The target is a DUF1877 family protein from Actinomycetes: MLGVHFAVTAVQEKAWDAIHRCLTGGTLDPDAGEYPLSHAVAGGRHLHEEYYVVYVTAAEVRDVAAALRGVDRAWLRTRFDAIDDPDYAGAGDDGDFEYTWTNLADLRAFYDRAAAAGRAVVFTAT

The starting design is a 63-residue minibinder: NGKFFELDAEEEPPLPKLELKKPPKKALRKLKAMPKASPEEREKARKALEEALKKYGLKPVPQ

This is the structural model for those sequences.
Amino acid sequence: MLGVHFAVTAVQEKAWDAIHRCLTGGTLDPDAGEYPLSHAVAGGRHLHEEYYVVYVTAAEVRDVAAALRGVDRAWLRTRFDAIDDPDYAGAGDDGDFEYTWTNLADLRAFYDRAAAAGRAVVFTAT
Amino acid sequence: NGKFFELDAEEEPPLPKLELKKPPKKALRKLKAMPKASPEEREKARKALEEALKKYGLKPVPQ
Repeated sequence: MLGVHFAVTAVQEKAWDAIHRCLTGGTLDPDAGEYPLSHAVAGGRHLHEEYYVVYVTAAEVRDVAAALRGVDRAWLRTRFDAIDDPDYAGAGDDGDFEYTWTNLADLRAFYDRAAAAGRAVVFTAT
Repeated sequence: NGKFFELDAEEEPPLPKLELKKPPKKALRKLKAMPKASPEEREKARKALEEALKKYGLKPVPQ
């Protein structure tokens, strides 16, 4: 019974698609990137057969948080500009990049909090 | 429309040893389709999250 221990979304990321592509190989293939950046968005352990629900353990959360601290604006810009997957729905322009960068900062803060608290993370899209 | 949840992990996770490294094909397809999903399909995705948390005994942190 989940009614007494709800986690409301701590961070709702609208830029998760772009962020995942930047942190990995430019696509949404969760196998394309390398640990730990691969696990920041879509690369965790699958918990459901039909819908995308992935789990990142507390130990992995610490690794992801540490890796995200190494991601600066220039690094992200280079990866953002390299996205050429036709399935990417974003505009791909400077505004799209600025939105992606701003939301990466929020995701980094989320992972820092989770890591400091010894917590795991679940990602899903709804 | 991406959602991230912190979970209390002070206890040993009750997760099975099964490791699913590759996304199920249906799940990946639904992830890619979610930005344009109907409210009904989004509700199914929310229920799938609840099912997974219940199945594995995962306790999201209250806000």

The binder's strand pairs with target A120 to T124, setting binder F4 against target V41, L107, F110 and F123. Its second and third helices flank target Y51, while binder L31 meets target W16, Y52 and F123. All structures and binding outcomes here are computed, and none has been tested experimentally.

Mutations are always in the binder, and the parent is the best design so far.

## Mutant 1

Problem: What does L15I+A27R+P60L do?

Solution: Predicted affinity decreases. R27 hydrogen-bonds to target Y51, but binder K26 and K30 lose their packing on target E50 and Y51, perhaps displaced by the long arginine. I15 also leaves target Y55. The starting design remains the parent.

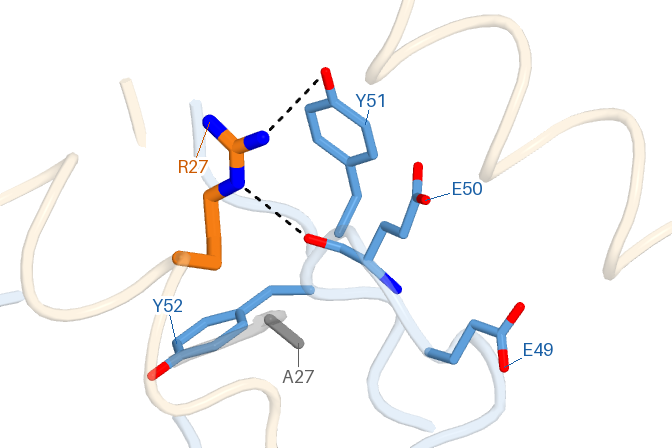
A27R near target E50, Y51 and Y52, with the old side chain gray, the new one orange and target residues blue. Here and below, any dashes link polar atoms that lie close in one sampled model; a bond that most other predictions lack is treated as absent in the text.

## Mutant 2

Problem: How does F5Y+P60V compare?

Solution: Computed binding holds steady. Unlike proline, V60 has a backbone NH, and it pairs with target H5. Y5 trades target V8 for F6, and binder A9 leaves target R119, so gains and losses may cancel.

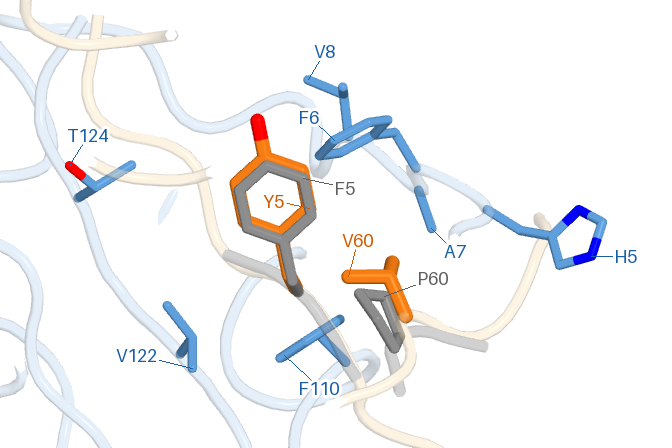
F5Y and P60V beside target H5, F6, V8 and V122.

## Mutant 3

Problem: What follows from L20N+P60Q?

Solution: Predicted affinity is about the same. Q60 rests on target F6, while N20 only grazes target H46. Both loop positions seem peripheral.

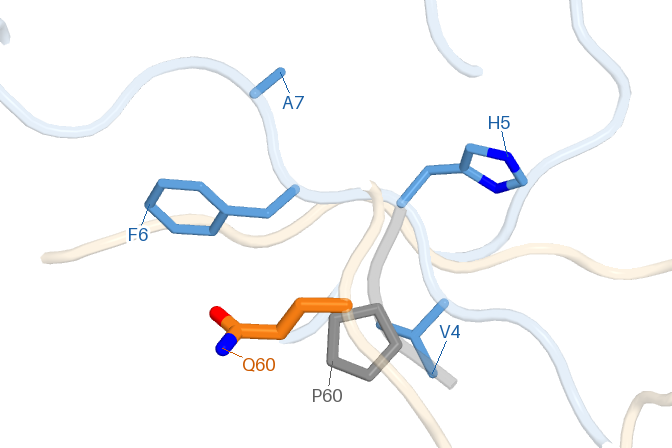
P60Q near target H5 and F6.

## Mutant 4

Problem: What about E6G+E51D?

Solution: Computed binding hardly moves. Glycine gives up a salt bridge to target R119 and packing on target F110 and A114, and the shorter D51 loses a hydrogen bond to target H48. These contacts appear dispensable.

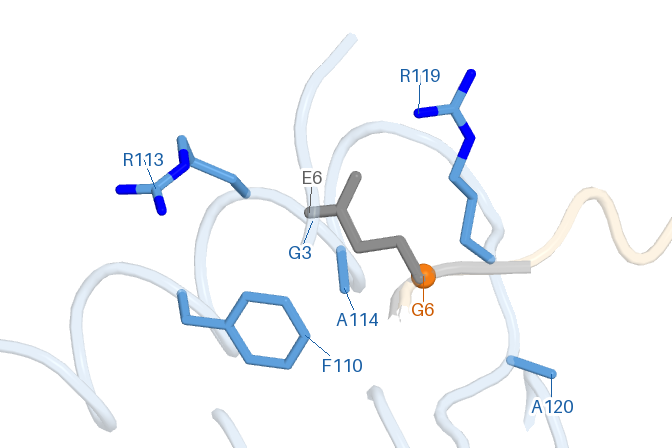
E6G beside target F110, A114 and R119.

## Mutant 5

Problem: How does E6W+A48S+A52L fare?

Solution: It is a poorer predicted binder. W6 spreads over more of the target, but L52 moves from target L47 to V53, and binder A27 and E41 lose contacts with target Y51. Larger side chains at 48 and 52 may unsettle the helices.

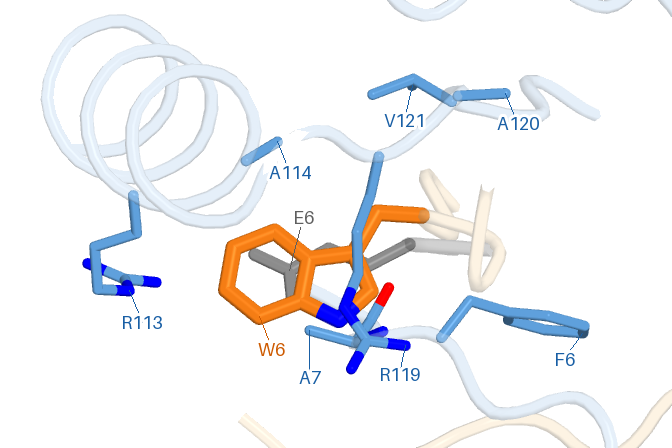
E6W among target F6, R113, A114 and R119.

## Mutant 6

Problem: What does L7I+L20K change?

Solution: Predicted affinity increases, and this becomes the parent. I7 keeps leucine's contacts with target A120 to V122 and adds target Y55. Beta-branched isoleucine suits a strand, a plausible explanation, though K20, with no lasting contact, could also contribute.

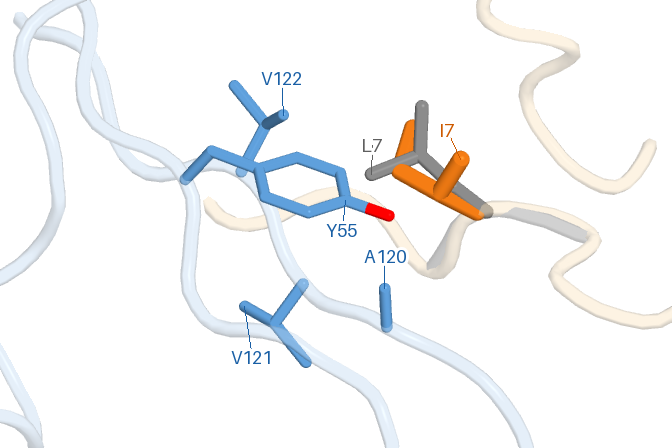
L7I against target Y55, A120, V121 and V122.

## Mutant 7

Problem: What comes of F5Y+E19P+L28F?

Solution: Computed binding stays level. Y5 adds target L2, and F28 extends from target P30 to target L28, while P19 stays clear. The extra packing apparently counts for little.

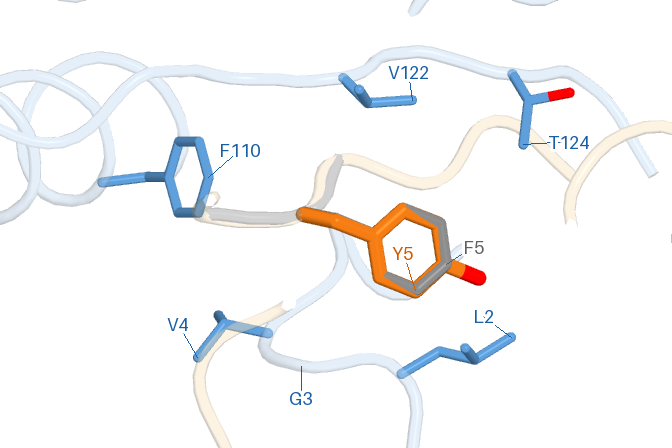
F5Y near target L2 and V122.

## Mutant 8

Problem: And F5Y+P14E+L15I?

Solution: This is expected to be a stronger binder, and it becomes the parent. I15 now covers target R45 and L47 as well as Y55, Y5 adds target L2 and G3, and E14 makes no stable contact. The wider packing may help, but I15 lost target Y55 in mutant 1, so its fit seems to depend on context.

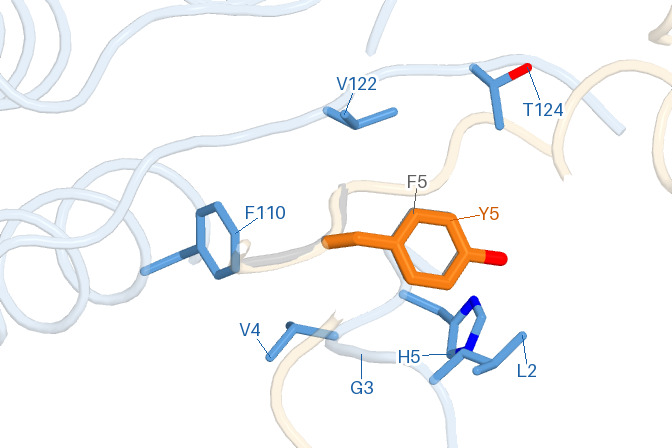
F5Y beside target L2, G3 and V122.

## Mutant 9

Problem: What is the effect of P16E+K21N+L28F?

Solution: Predicted affinity is essentially unchanged. E16 hydrogen-bonds to target Y55, N21 to the backbone of target H46, and F28 lies on target L28 and P30. Binder E12 loses its own bond to target Y55, among other losses that may offset these gains.

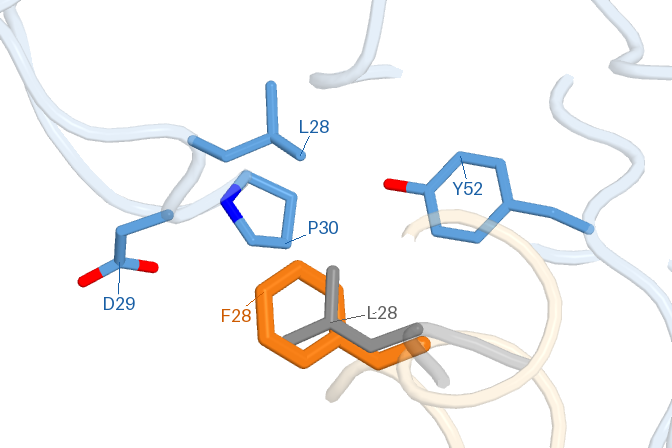
L28F next to target L28 and P30.

## Mutant 10

Problem: How does P16E+E19P+K21N+K47Q perform?

Solution: Computed binding goes up, making this the parent. E16 forms a salt bridge with target R45, which proline only brushed. N21 settles on target H39 and G43 and hydrogen-bonds to the backbone of target G44. Mutant 9 had both mutations without a gain, so the rigid P19 may help position the loop, though Q47, away from the target, cannot be excluded.

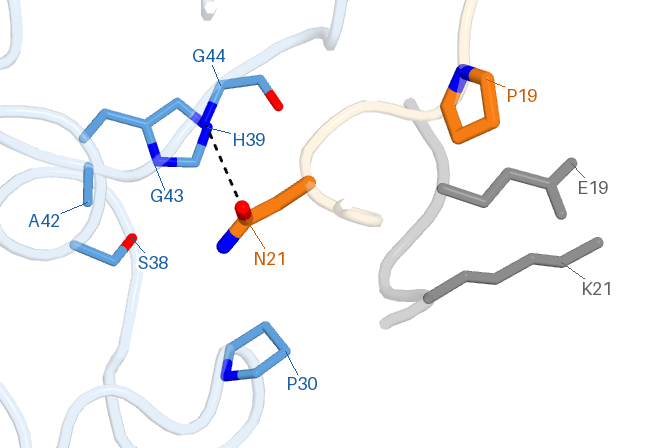
K21N and E19P near target H39, G43 and G44, with the old binder overlaid on the new pose.

## Mutant 11

Problem: What happens with P19F+K44M?

Solution: Predicted affinity decreases, so mutant 10 remains the parent. F19 reaches target L47, but binder I15 leaves target R45 and binder N21 loses its bond to target G44, consistent with proline shaping the loop. M44 still touches target Y51, although binder E41 no longer hydrogen-bonds there.

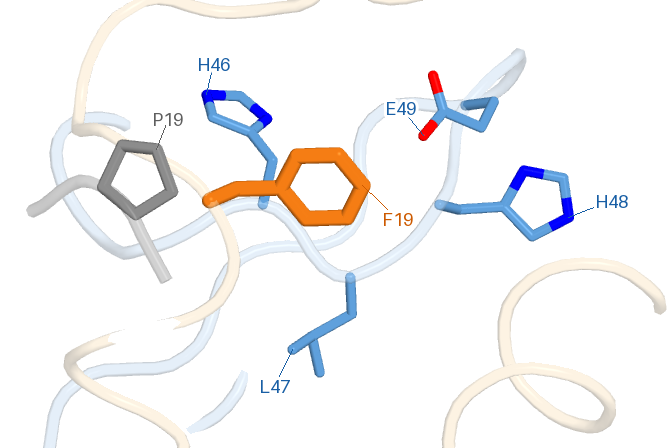
P19F near target H46, L47 and H48.

## Mutant 12

Problem: Where does R42N+A48Q+L58F lead?

Solution: It is expected to be a much weaker binder. N42 loses arginine's hydrogen bond to the backbone of target T126, and Q48 loses alanine's packing on target H48. F58 stays on target Y55, but the pose shifts, perhaps to accommodate the added bulk.

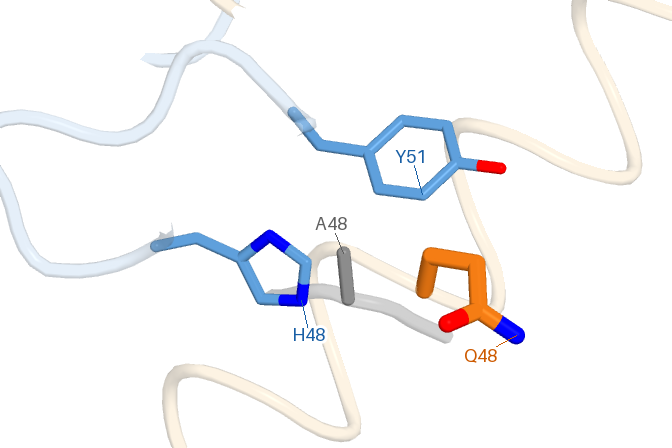
A48Q beside target H48 and Y51.

## Mutant 13

Problem: What does E16H+L31F+K44L bring?

Solution: Computed binding goes down sharply. H16 loses the salt bridge to target R45, and L44 stays on target Y51. F31 adds target L28 and A125, yet binder K32 and L49 lose target L28 and T124, suggesting that the ring crowds its site.

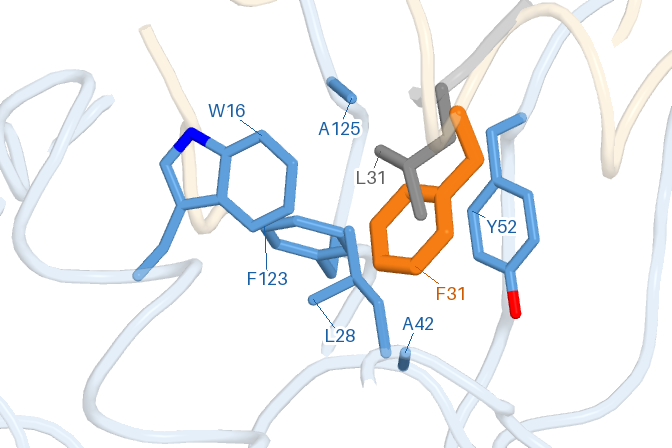
L31F among target W16, L28, Y52, F123 and A125.

## Mutant 14

Problem: How about D8I+L28F?

Solution: This is a poorer predicted binder. Uncharged I8 cannot keep aspartate's salt bridge to target R119. F28 packs on target L28 and P30, as in the neutral mutants 7 and 9, making D8I the likelier cause.

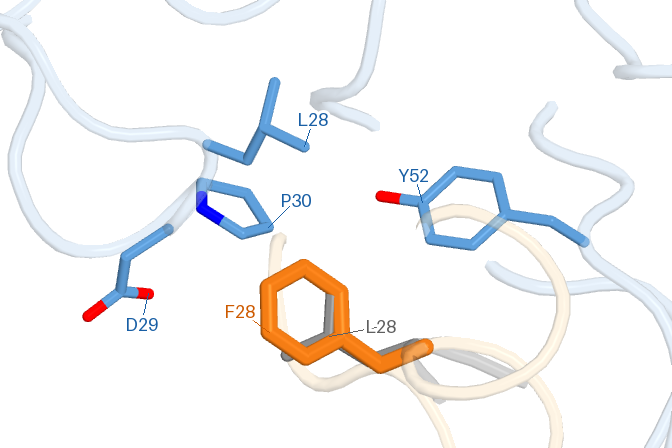
L28F near target L28, P30 and Y52.

## Mutant 15

Problem: What results from F4Y+R42S+A48D+E50D?

Solution: Predicted affinity decreases greatly. Y4 keeps its packing and bonds to the backbone of target A40, though a hydroxyl may be costly in this hydrophobic pocket. S42 loses target T126 and D48 loses target H48, echoing mutant 12. D50 makes no lasting contact.

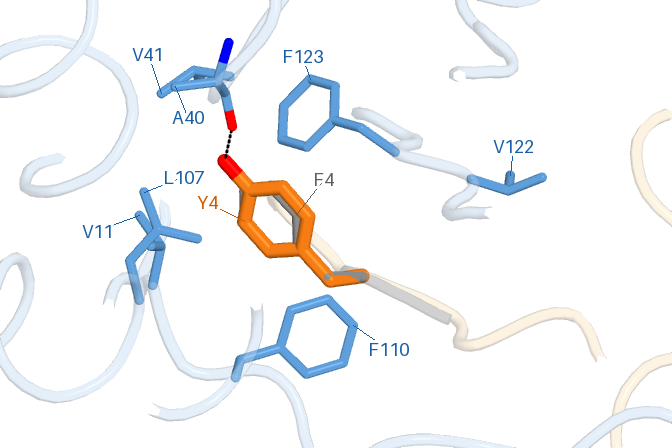
F4Y among target A40, V41, L107, F110 and F123.

## Mutant 16

Problem: What does D8I+P60I do?

Solution: Computed binding goes down. The salt bridge to target R119 disappears again, and I60 loses proline's light touch on target F6. Together with mutant 14, this suggests that binder D8 matters.

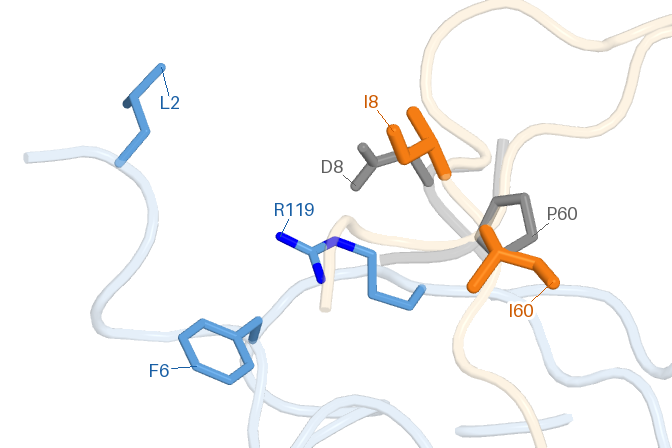
P60I and D8I with target L2, F6 and R119.

## What the target wants

The best design is mutant 10, a far better predicted binder than the start, carrying F5Y+L7I+P14E+L15I+P16E+E19P+L20K+K21N+K47Q: NGKFYEIDAEEEPEIEKLPKNKPPKKALRKLKAMPKASPEEREKARQALEEALKKYGLKPVPQ

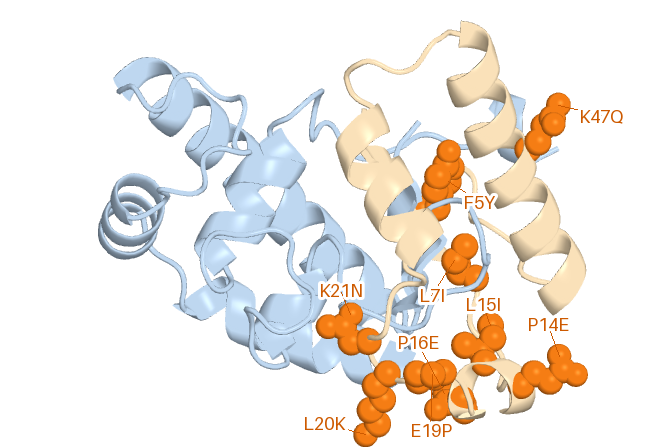
The final complex, with the target pale blue, the binder pale orange and side chains that differ from the start as orange spheres.

The predictions favor a binder strand paired with target A120 to T124, with F4 in the hydrophobic pocket and I7 on target A120 to V122. They favor acidic D8 and E16 facing target R119 and R45, aliphatic I15 on target L47 and Y55, and a loop with rigid P19 and polar N21 along target H39 to G44. In the binder's helices, they favor small A27 and A48 and lysine at 44 beside target Y51, L31 against target W16, and long R42 reaching target T126.

Binder positions 5, 6, 28 and 60 look more tolerant. The changes to avoid appear to be removing the charge at 8 or 16, shortening R42, enlarging 27, 31 or 48, and adding a hydroxyl at 4. Every mutation was tested in combination, so these individual preferences are inferences.